# An antibody Fv against a LuxR-family regulatory protein

The starting design was an antibody Fv that lay across several helices and connecting loops of a LuxR-family regulatory protein from Mycobacteriales. Every structure and binding change here was predicted by a computational model, not observed.

The target sequence: MSTTLNHLLHRPHAPRPRITAATAALQAPVARPALIRPTLSAREIEVLLRWLHCDSKSAVAADMYLSLGTVNTHLARIRAKYAQVGRAAPTKAALVARAVQDGLISIDEL

The starting design: VH: QVQLVQSGAEVKKPGASVKVSCKAFGYTFTNNFMHWVRQAPGQGLEWVGWILRSTGNTNYAQKFQGRVTMTRDTSISTAYMELSRLRSDDTAVYYCARHDLSPPPSGIWGQGTMVTVSS VL: DIQMTQSPSSVSASVGDRVTIACRASESIDDVLNWYQQRPGKAPQLLIYAASNLASGVPSRFSGSGSGTDFTLTINSLQPEDFATYYCQQGFSDPLTFGGGTKLEIK

Co-folded model of the target and the binder:
Amino acid sequence: MSTTLNHLLHRPHAPRPRITAATAALQAPVARPALIRPTLSAREIEVLLRWLHCDSKSAVAADMYLSLGTVNTHLARIRAKYAQVGRAAPTKAALVARAVQDGLISIDEL
Amino acid sequence: QVQLVQSGAEVKKPGASVKVSCKAFGYTFTNNFMHWVRQAPGQGLEWVGWILRSTGNTNYAQKFQGRVTMTRDTSISTAYMELSRLRSDDTAVYYCARHDLSPPPSGIWGQGTMVTVSS
Amino acid sequence: DIQMTQSPSSVSASVGDRVTIACRASESIDDVLNWYQQRPGKAPQLLIYAASNLASGVPSRFSGSGSGTDFTLTINSLQPEDFATYYCQQGFSDPLTFGGGTKLEIK
Repeated sequence: MSTTLNHLLHRPHAPRPRITAATAALQAPVARPALIRPTLSAREIEVLLRWLHCDSKSAVAADMYLSLGTVNTHLARIRAKYAQVGRAAPTKAALVARAVQDGLISIDEL
Repeated sequence: QVQLVQSGAEVKKPGASVKVSCKAFGYTFTNNFMHWVRQAPGQGLEWVGWILRSTGNTNYAQKFQGRVTMTRDTSISTAYMELSRLRSDDTAVYYCARHDLSPPPSGIWGQGTMVTVSS
Repeated sequence: DIQMTQSPSSVSASVGDRVTIACRASESIDDVLNWYQQRPGKAPQLLIYAASNLASGVPSRFSGSGSGTDFTLTINSLQPEDFATYYCQQGFSDPLTFGGGTKLEIK
């Protein structure tokens, strides 16, 4: 039973895929630096996670009982912190990827 | 009706460690932070750190970095704070407090655990 | 770290009085400020979040105002159960920090 890359559109499943030595050699560059996690505050994580589930910043502000200005402040700080560690996230989709990579949310929760 | 119940009072000698537990009771499991806050006798409130219960991610106040470890066991809805190399100025009531990710905040605190460090 | 300064440190008042407690942040925290009430021997209880929103079950005689660096908790028509210590707390950034507290005593 071989381990292969899954299609991006569904969620099996299985614990983290095991990549065979042959598969790794075909896919991997020579080296990949470890992901550096920015130090996000509790408030920044809260705003980030709510943002990932909302269609607008105004909805985030309403849901969290915060001003729109405060929501914008935190989102800007989150993006700046990711940029500072070389993992800029200029779009919402990029922020989703960063949150999943850093263990703040799983794809199944989206 | 969610509530947080903490472990009982502890008396420790300088240099020892203490591990305080905080068990959540109720039907609703939510993804949230568990904050730890302490209060020395007659003093104000001091933040120790948080753990995000779903992922185990933590952040600690600088003065506790290297001496505190926060963990959780999701199977029994329990969070832990362990503080090592205790000093007399670690004598305090230690509270766990739930920080809801969805407003309005519940404002739920544990009853507190007195930790006394004396020679 | 953001320092939170409360004033006064204590206040004596009578039932029915109006009491105002001030909280100042060392830098802007926008509207991300909580107020807690702590009765002797008890855990703190959340009164107000995001500067002006009453927590569940908190009587309307409590109100909060402010943004940026200057915040105020007001208690209108003081009741016997309101004699406690009050703390402000910023939630804007880690580390979370508290004011030094204001002890409200019966005159």

Numbering is sequential along each chain. Binder residues carry the label VH or VL, and unlabelled residues belong to the target.

VH Phe33 and VH Trp50 rested against Ala42 and Ile45, while VH Thr55 reached the loop at Gly103 and Leu104. The heavy chain's third loop met Glu46 and the stretch from Asp63 to Tyr65. VL Asp30 and VL Asp31 made hydrogen bonds around Thr70, VL Phe92 lay against Thr73, His74 and Arg77, and VL Asp94 hydrogen-bonded to the Ala42 backbone.

Each mutant was built on the best design so far, which we will call the reference.

## VH Asn57Asp + VL Asp31Glu

Carrying VH Asn57Asp + VL Asp31Glu, the binder improved on the start in predicted binding and became the reference. VH Asn57 had only grazed Arg37, whereas aspartate formed a salt bridge with it. The longer VL Glu31 kept the hydrogen bonds to Thr70 and the Ser67 backbone, added one to the Ser67 side chain, and settled against Leu66. Either replacement could have been responsible.

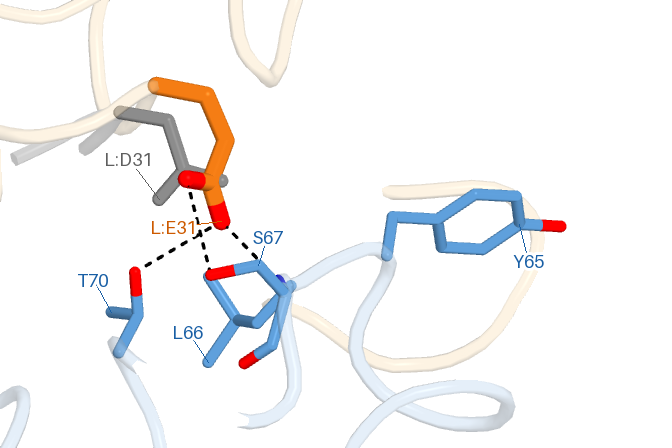
VL Asp31Glu is shown near Leu66, Ser67 and Thr70, with the old side chain gray, the new one orange and target residues blue. These views use one predicted model apiece and draw its polar contacts as dashes; the text follows the consensus of the predictions, so the two can differ.

## VH Trp50His + VH Pro105Ile

Relative to the reference, VH Trp50His + VH Pro105Ile made a poorer predicted binder. Tryptophan had covered Ser41, Ala42 and Ile45, but the smaller histidine reached only Ala42. Isoleucine lost the proline's faint contact with Tyr65, and the binder shifted. Reduced nonpolar coverage was a plausible cause.

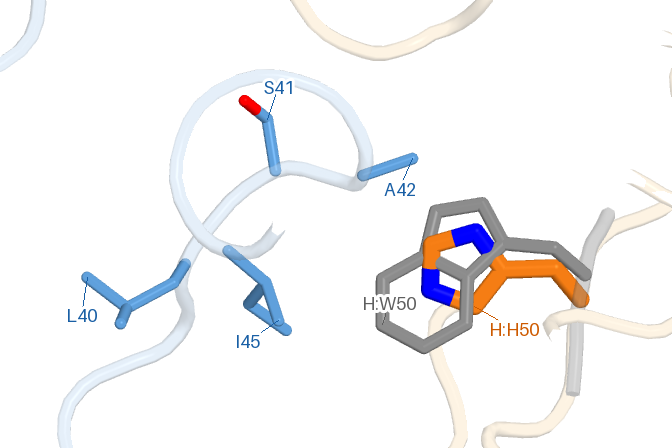
VH Trp50His is shown beside Ser41, Ala42 and Ile45.

## VH Asp100His

The prediction for VH Asp100His placed it level with the reference. Neither side chain made a lasting contact with the target, which probably explains the indifference.

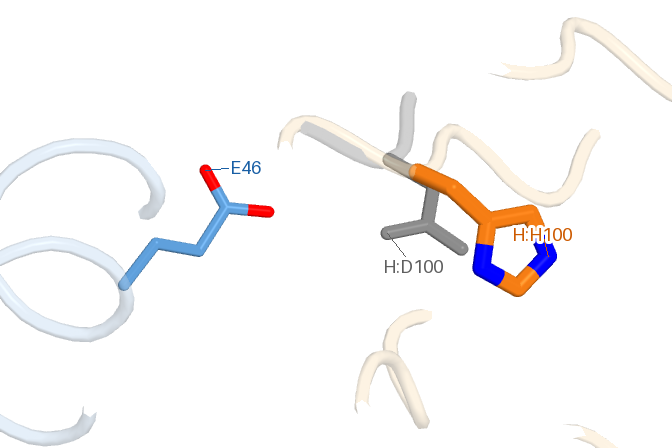
VH Asp100His is shown with Glu46.

## VH Asp57Glu + VL Asp94Asn

For VH Asp57Glu + VL Asp94Asn, the computed consequence for complex formation was a large loss. VH Asp57 had paired with Arg37, and VL Asp94 had held the Ala42 backbone. The mutant could not be placed reliably on the target, so we cannot say which contacts survived.

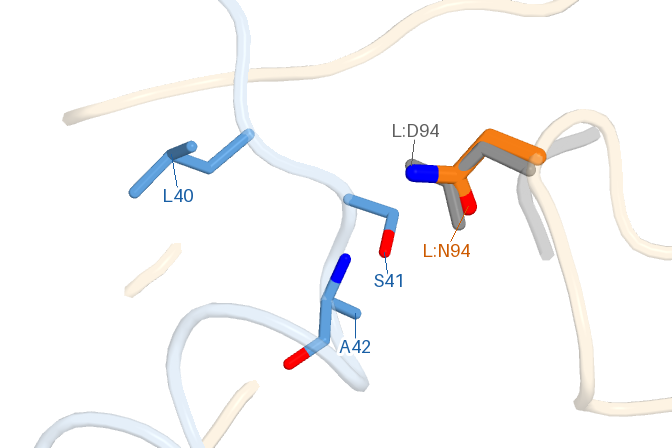
VL Asp94Asn is shown near Ser41 and Ala42, with the mutant laid onto the earlier design's pose.

## VH Ser54Arg

With VH Ser54Arg, the binder surpassed the reference in predicted binding, and the replacement was carried forward. Serine had made no stable contact. In a shifted pose, arginine hydrogen-bonded to the Gly103 backbone, lay along Leu104 and Ile105, and formed a salt bridge with Glu109. Its length and positive charge apparently suited this nonpolar loop with an acid nearby.

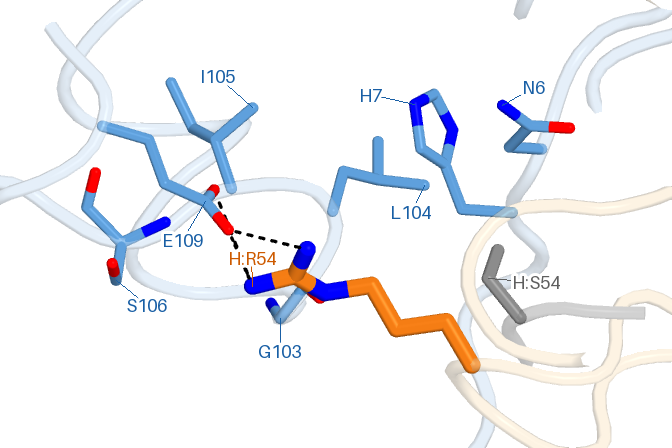
VH Ser54Arg is shown with Gly103, Leu104, Ile105 and Glu109.

## VH Leu52Arg + VH Asp100Arg

Compared with the reference, VH Leu52Arg + VH Asp100Arg gave a weaker binder in the model. VH Arg52 hydrogen-bonded to the backbone of Leu104, a residue that leucine had merely brushed, while VH position 100 still found no partner. The binder moved, however, and VH Arg54 lost its packing against Leu104. The added arginines may have unsettled an existing fit.

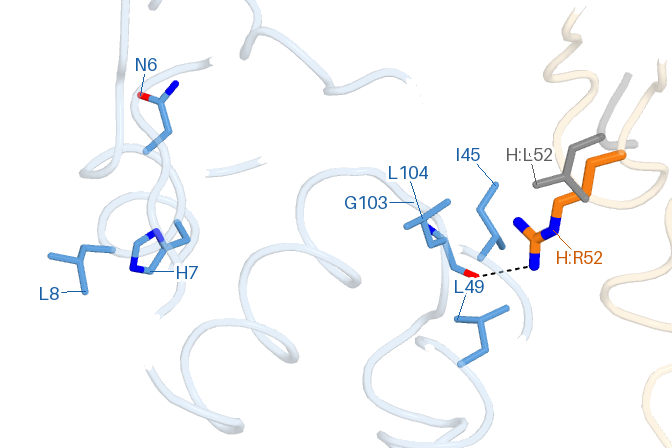
VH Leu52Arg is shown near Ile45, Gly103 and Leu104.

## VH Thr55Asn + VL Glu31Asp

Modelling put VH Thr55Asn + VL Glu31Asp about even with the reference, which stayed in place. Where threonine had hardly engaged, asparagine hydrogen-bonded to the Asp102 backbone and touched Gly103, though VH Arg54 lost its bond there. The shorter VL Asp31 gave up Leu66, Ser67 and Thr70. Gains and losses may have balanced as the pose changed.

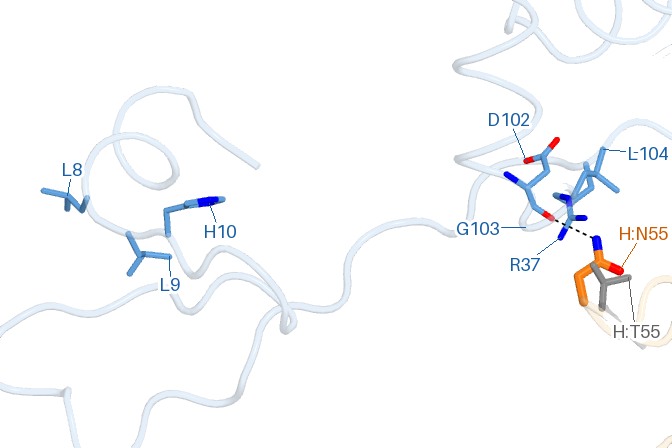
VH Thr55Asn is shown beside Asp102, Gly103 and Leu104.

## VH Arg54His + VL Phe92Ile

VH Arg54His + VL Phe92Ile brought a large predicted loss in complex formation. Histidine bonded to the Leu104 backbone but lacked arginine's packing and its salt bridge with Glu109. Isoleucine still touched His74, but lost the backbone-mediated bond to it and the contact with Arg77. Both sites lost interactions, so neither can take the blame alone.

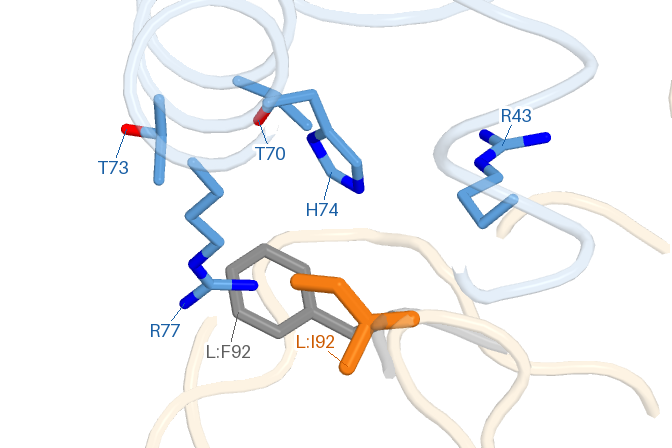
VL Phe92Ile is shown with Thr73, His74 and Arg77.

## VL Asp94Asn

Carrying VL Asp94Asn alone, the binder was severely impaired in predicted binding relative to the reference. Asparagine stayed against Ser41 but lost the hydrogen bond to the Ala42 backbone. The binder shifted, and VH Trp50 left Ile45. Ala42 sat at the start of a helix, where backbone amides generally welcome a negative charge, so a neutral side chain was probably a poor substitute. This replacement could also account for the earlier loss alongside VH Asp57Glu.

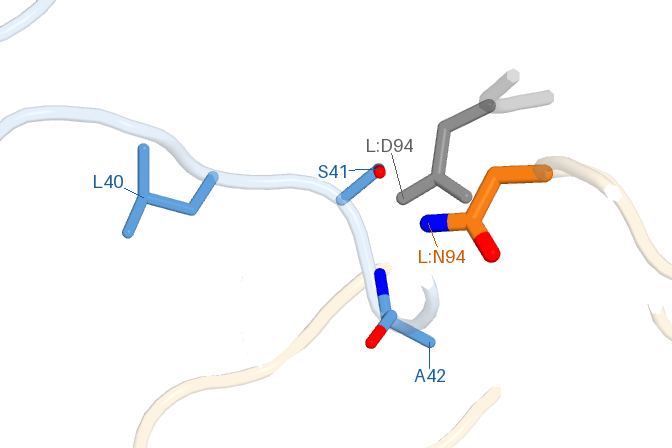
VL Asp94Asn is shown beside Leu40, Ser41 and Ala42.

## VH Asn31Asp + VH Pro105Gln

Relative to the reference, VH Asn31Asp + VH Pro105Gln made a roughly equivalent predicted binder and was not kept. Neither position held the target steadily, before or after. A shift added hydrogen bonds elsewhere, to the Leu104 and Asp63 backbones, and the contacts do not explain why these brought no benefit.

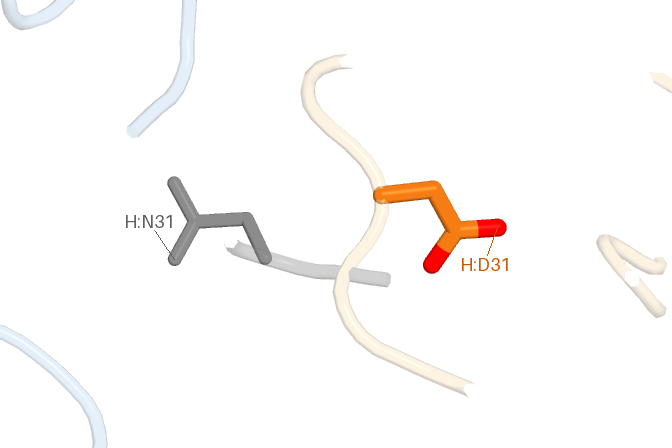
VH Asn31Asp is shown with the old binder laid onto the new pose and no target residue close enough to draw.

## VH Thr55Asn

Evaluated alone, VH Thr55Asn came out level with the reference in computed binding and was set aside. Asparagine again gained the Asp102 backbone bond while VH Arg54 lost its bond to Gly103, apparently an even trade. That suggests the accompanying VL Glu31Asp had also mattered little earlier.

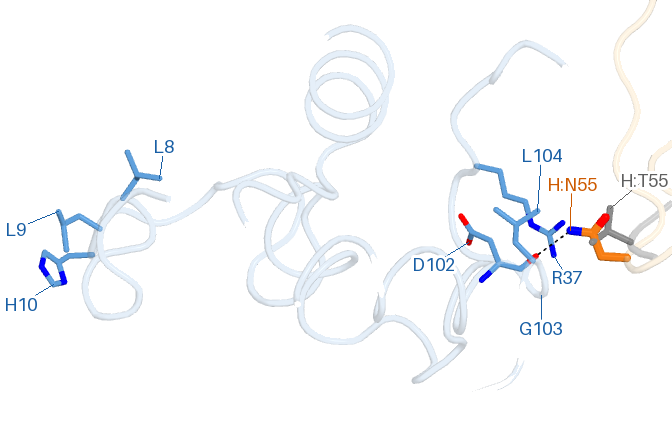
VH Thr55Asn is shown with Arg37, Asp102 and Gly103.

## VH Asp100Tyr

VH Asp100Tyr made no appreciable difference to modelled complex formation, so the reference stood. Like aspartate and histidine, tyrosine found no steady partner, and its ring presumably had nothing to contribute.

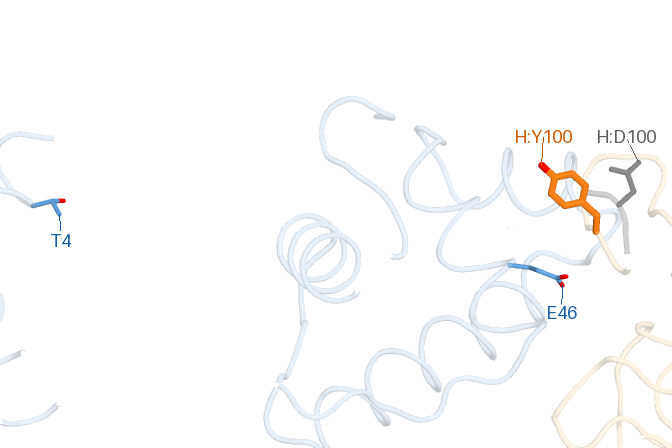
VH Asp100Tyr is shown with Thr4 and Glu46.

## VH Asn32Ser + VH Phe33Tyr

With VH Asn32Ser + VH Phe33Tyr, predicted binding fell far below that of the reference. VH position 32 had no stable contact either way. Phenylalanine had covered Ala42, Ile45 and Glu46, whereas tyrosine, in a shifted pose, kept only Ala42 and hydrogen-bonded to its backbone. The hydroxyl may have drawn the ring off a largely nonpolar patch, although this replacement was never tested alone.

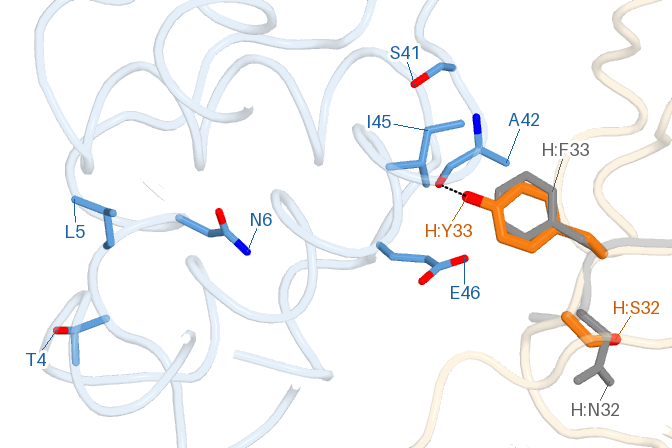
VH Asn32Ser + VH Phe33Tyr is shown near Ala42, Ile45 and Glu46.

## VH His99Phe + VL Gly91Leu

Against the reference, VH His99Phe + VL Gly91Leu made a better predicted binder, and both replacements were kept. Histidine had only skimmed Glu46, and glycine Arg43. Both new residues hydrogen-bonded to Arg43 through their backbones, and leucine also pressed against it. As the binder shifted, the packing of VH Leu101 moved from Glu46 to Leu66. The bulkier pair may have seated the loops around Arg43, but their contributions were not separated.

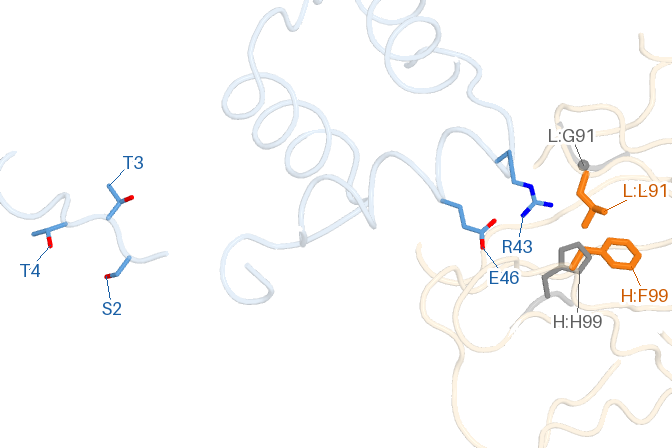
VH His99Phe + VL Gly91Leu is shown with Arg43 and Glu46.

## VH Trp50Val + VH Leu52Val

The prediction placed VH Trp50Val + VH Leu52Val far below the reference. VH Val50 kept Ala42 but lost Ile45, which VH Val52, like the leucine before it, only grazed. Packing against Leu66 and Arg43 also diminished, although VH Ser102 gained hydrogen bonds to Glu46. As with histidine, a smaller residue seemed unable to stand in for tryptophan, though each came with a second replacement.

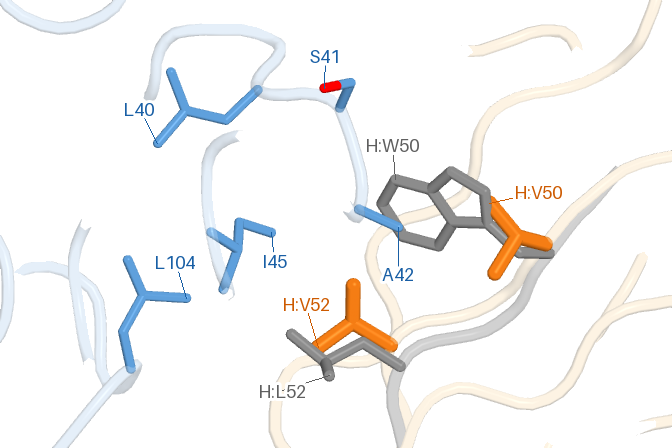
VH Trp50Val + VH Leu52Val is shown near Ala42, Ile45 and Leu104.

## The final design and what the target wants

The best design carried VH Ser54Arg + VH Asn57Asp + VH His99Phe + VL Asp31Glu + VL Gly91Leu. It was predicted to bind far better than the start, with a confidently modelled interface.

Its sequence: VH: QVQLVQSGAEVKKPGASVKVSCKAFGYTFTNNFMHWVRQAPGQGLEWVGWILRRTGDTNYAQKFQGRVTMTRDTSISTAYMELSRLRSDDTAVYYCARFDLSPPPSGIWGQGTMVTVSS VL: DIQMTQSPSSVSASVGDRVTIACRASESIDEVLNWYQQRPGKAPQLLIYAASNLASGVPSRFSGSGSGTDFTLTINSLQPEDFATYYCQQLFSDPLTFGGGTKLEIK

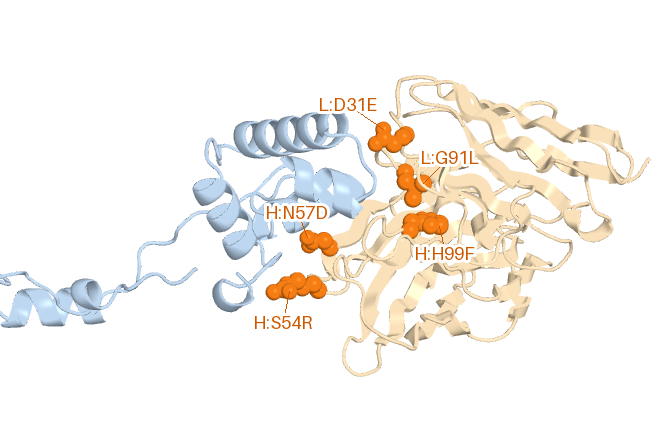
The whole final complex is shown with the target pale blue, the binder pale orange and the side chains that differ from the start as orange spheres.

So what should we take away? The predictions favored aromatic packing, with VH Phe33 and VH Trp50 over Ala42 and Ile45, and VL Phe92 against His74 and Arg77. They also favored well-placed charges. Single replacements gave the clearest evidence, supporting aspartate at VL 94 for the Ala42 backbone and arginine at VH 54 for Glu109 and the neighbouring loop.

Paired replacements supported VH Asp57 opposite Arg37, and the bulky, nonpolar VH Phe99 and VL Leu91 around Arg43. The case for VL Glu31 was weaker, since it held no steady contact in the final complex. VH 55 tolerated asparagine, and VH 100 tolerated histidine or tyrosine, although the retained aspartate ended up near the like-charged Glu46.

The predictions argued against neutralizing VL Asp94 and, less directly, against shrinking VH Trp50, VH Arg54 or VL Phe92, adding a hydroxyl to VH Phe33, or placing arginines at both VH 52 and VH 100. Above all, they favored new polar contacts that left the aromatic cover of Ala42 and Ile45 intact.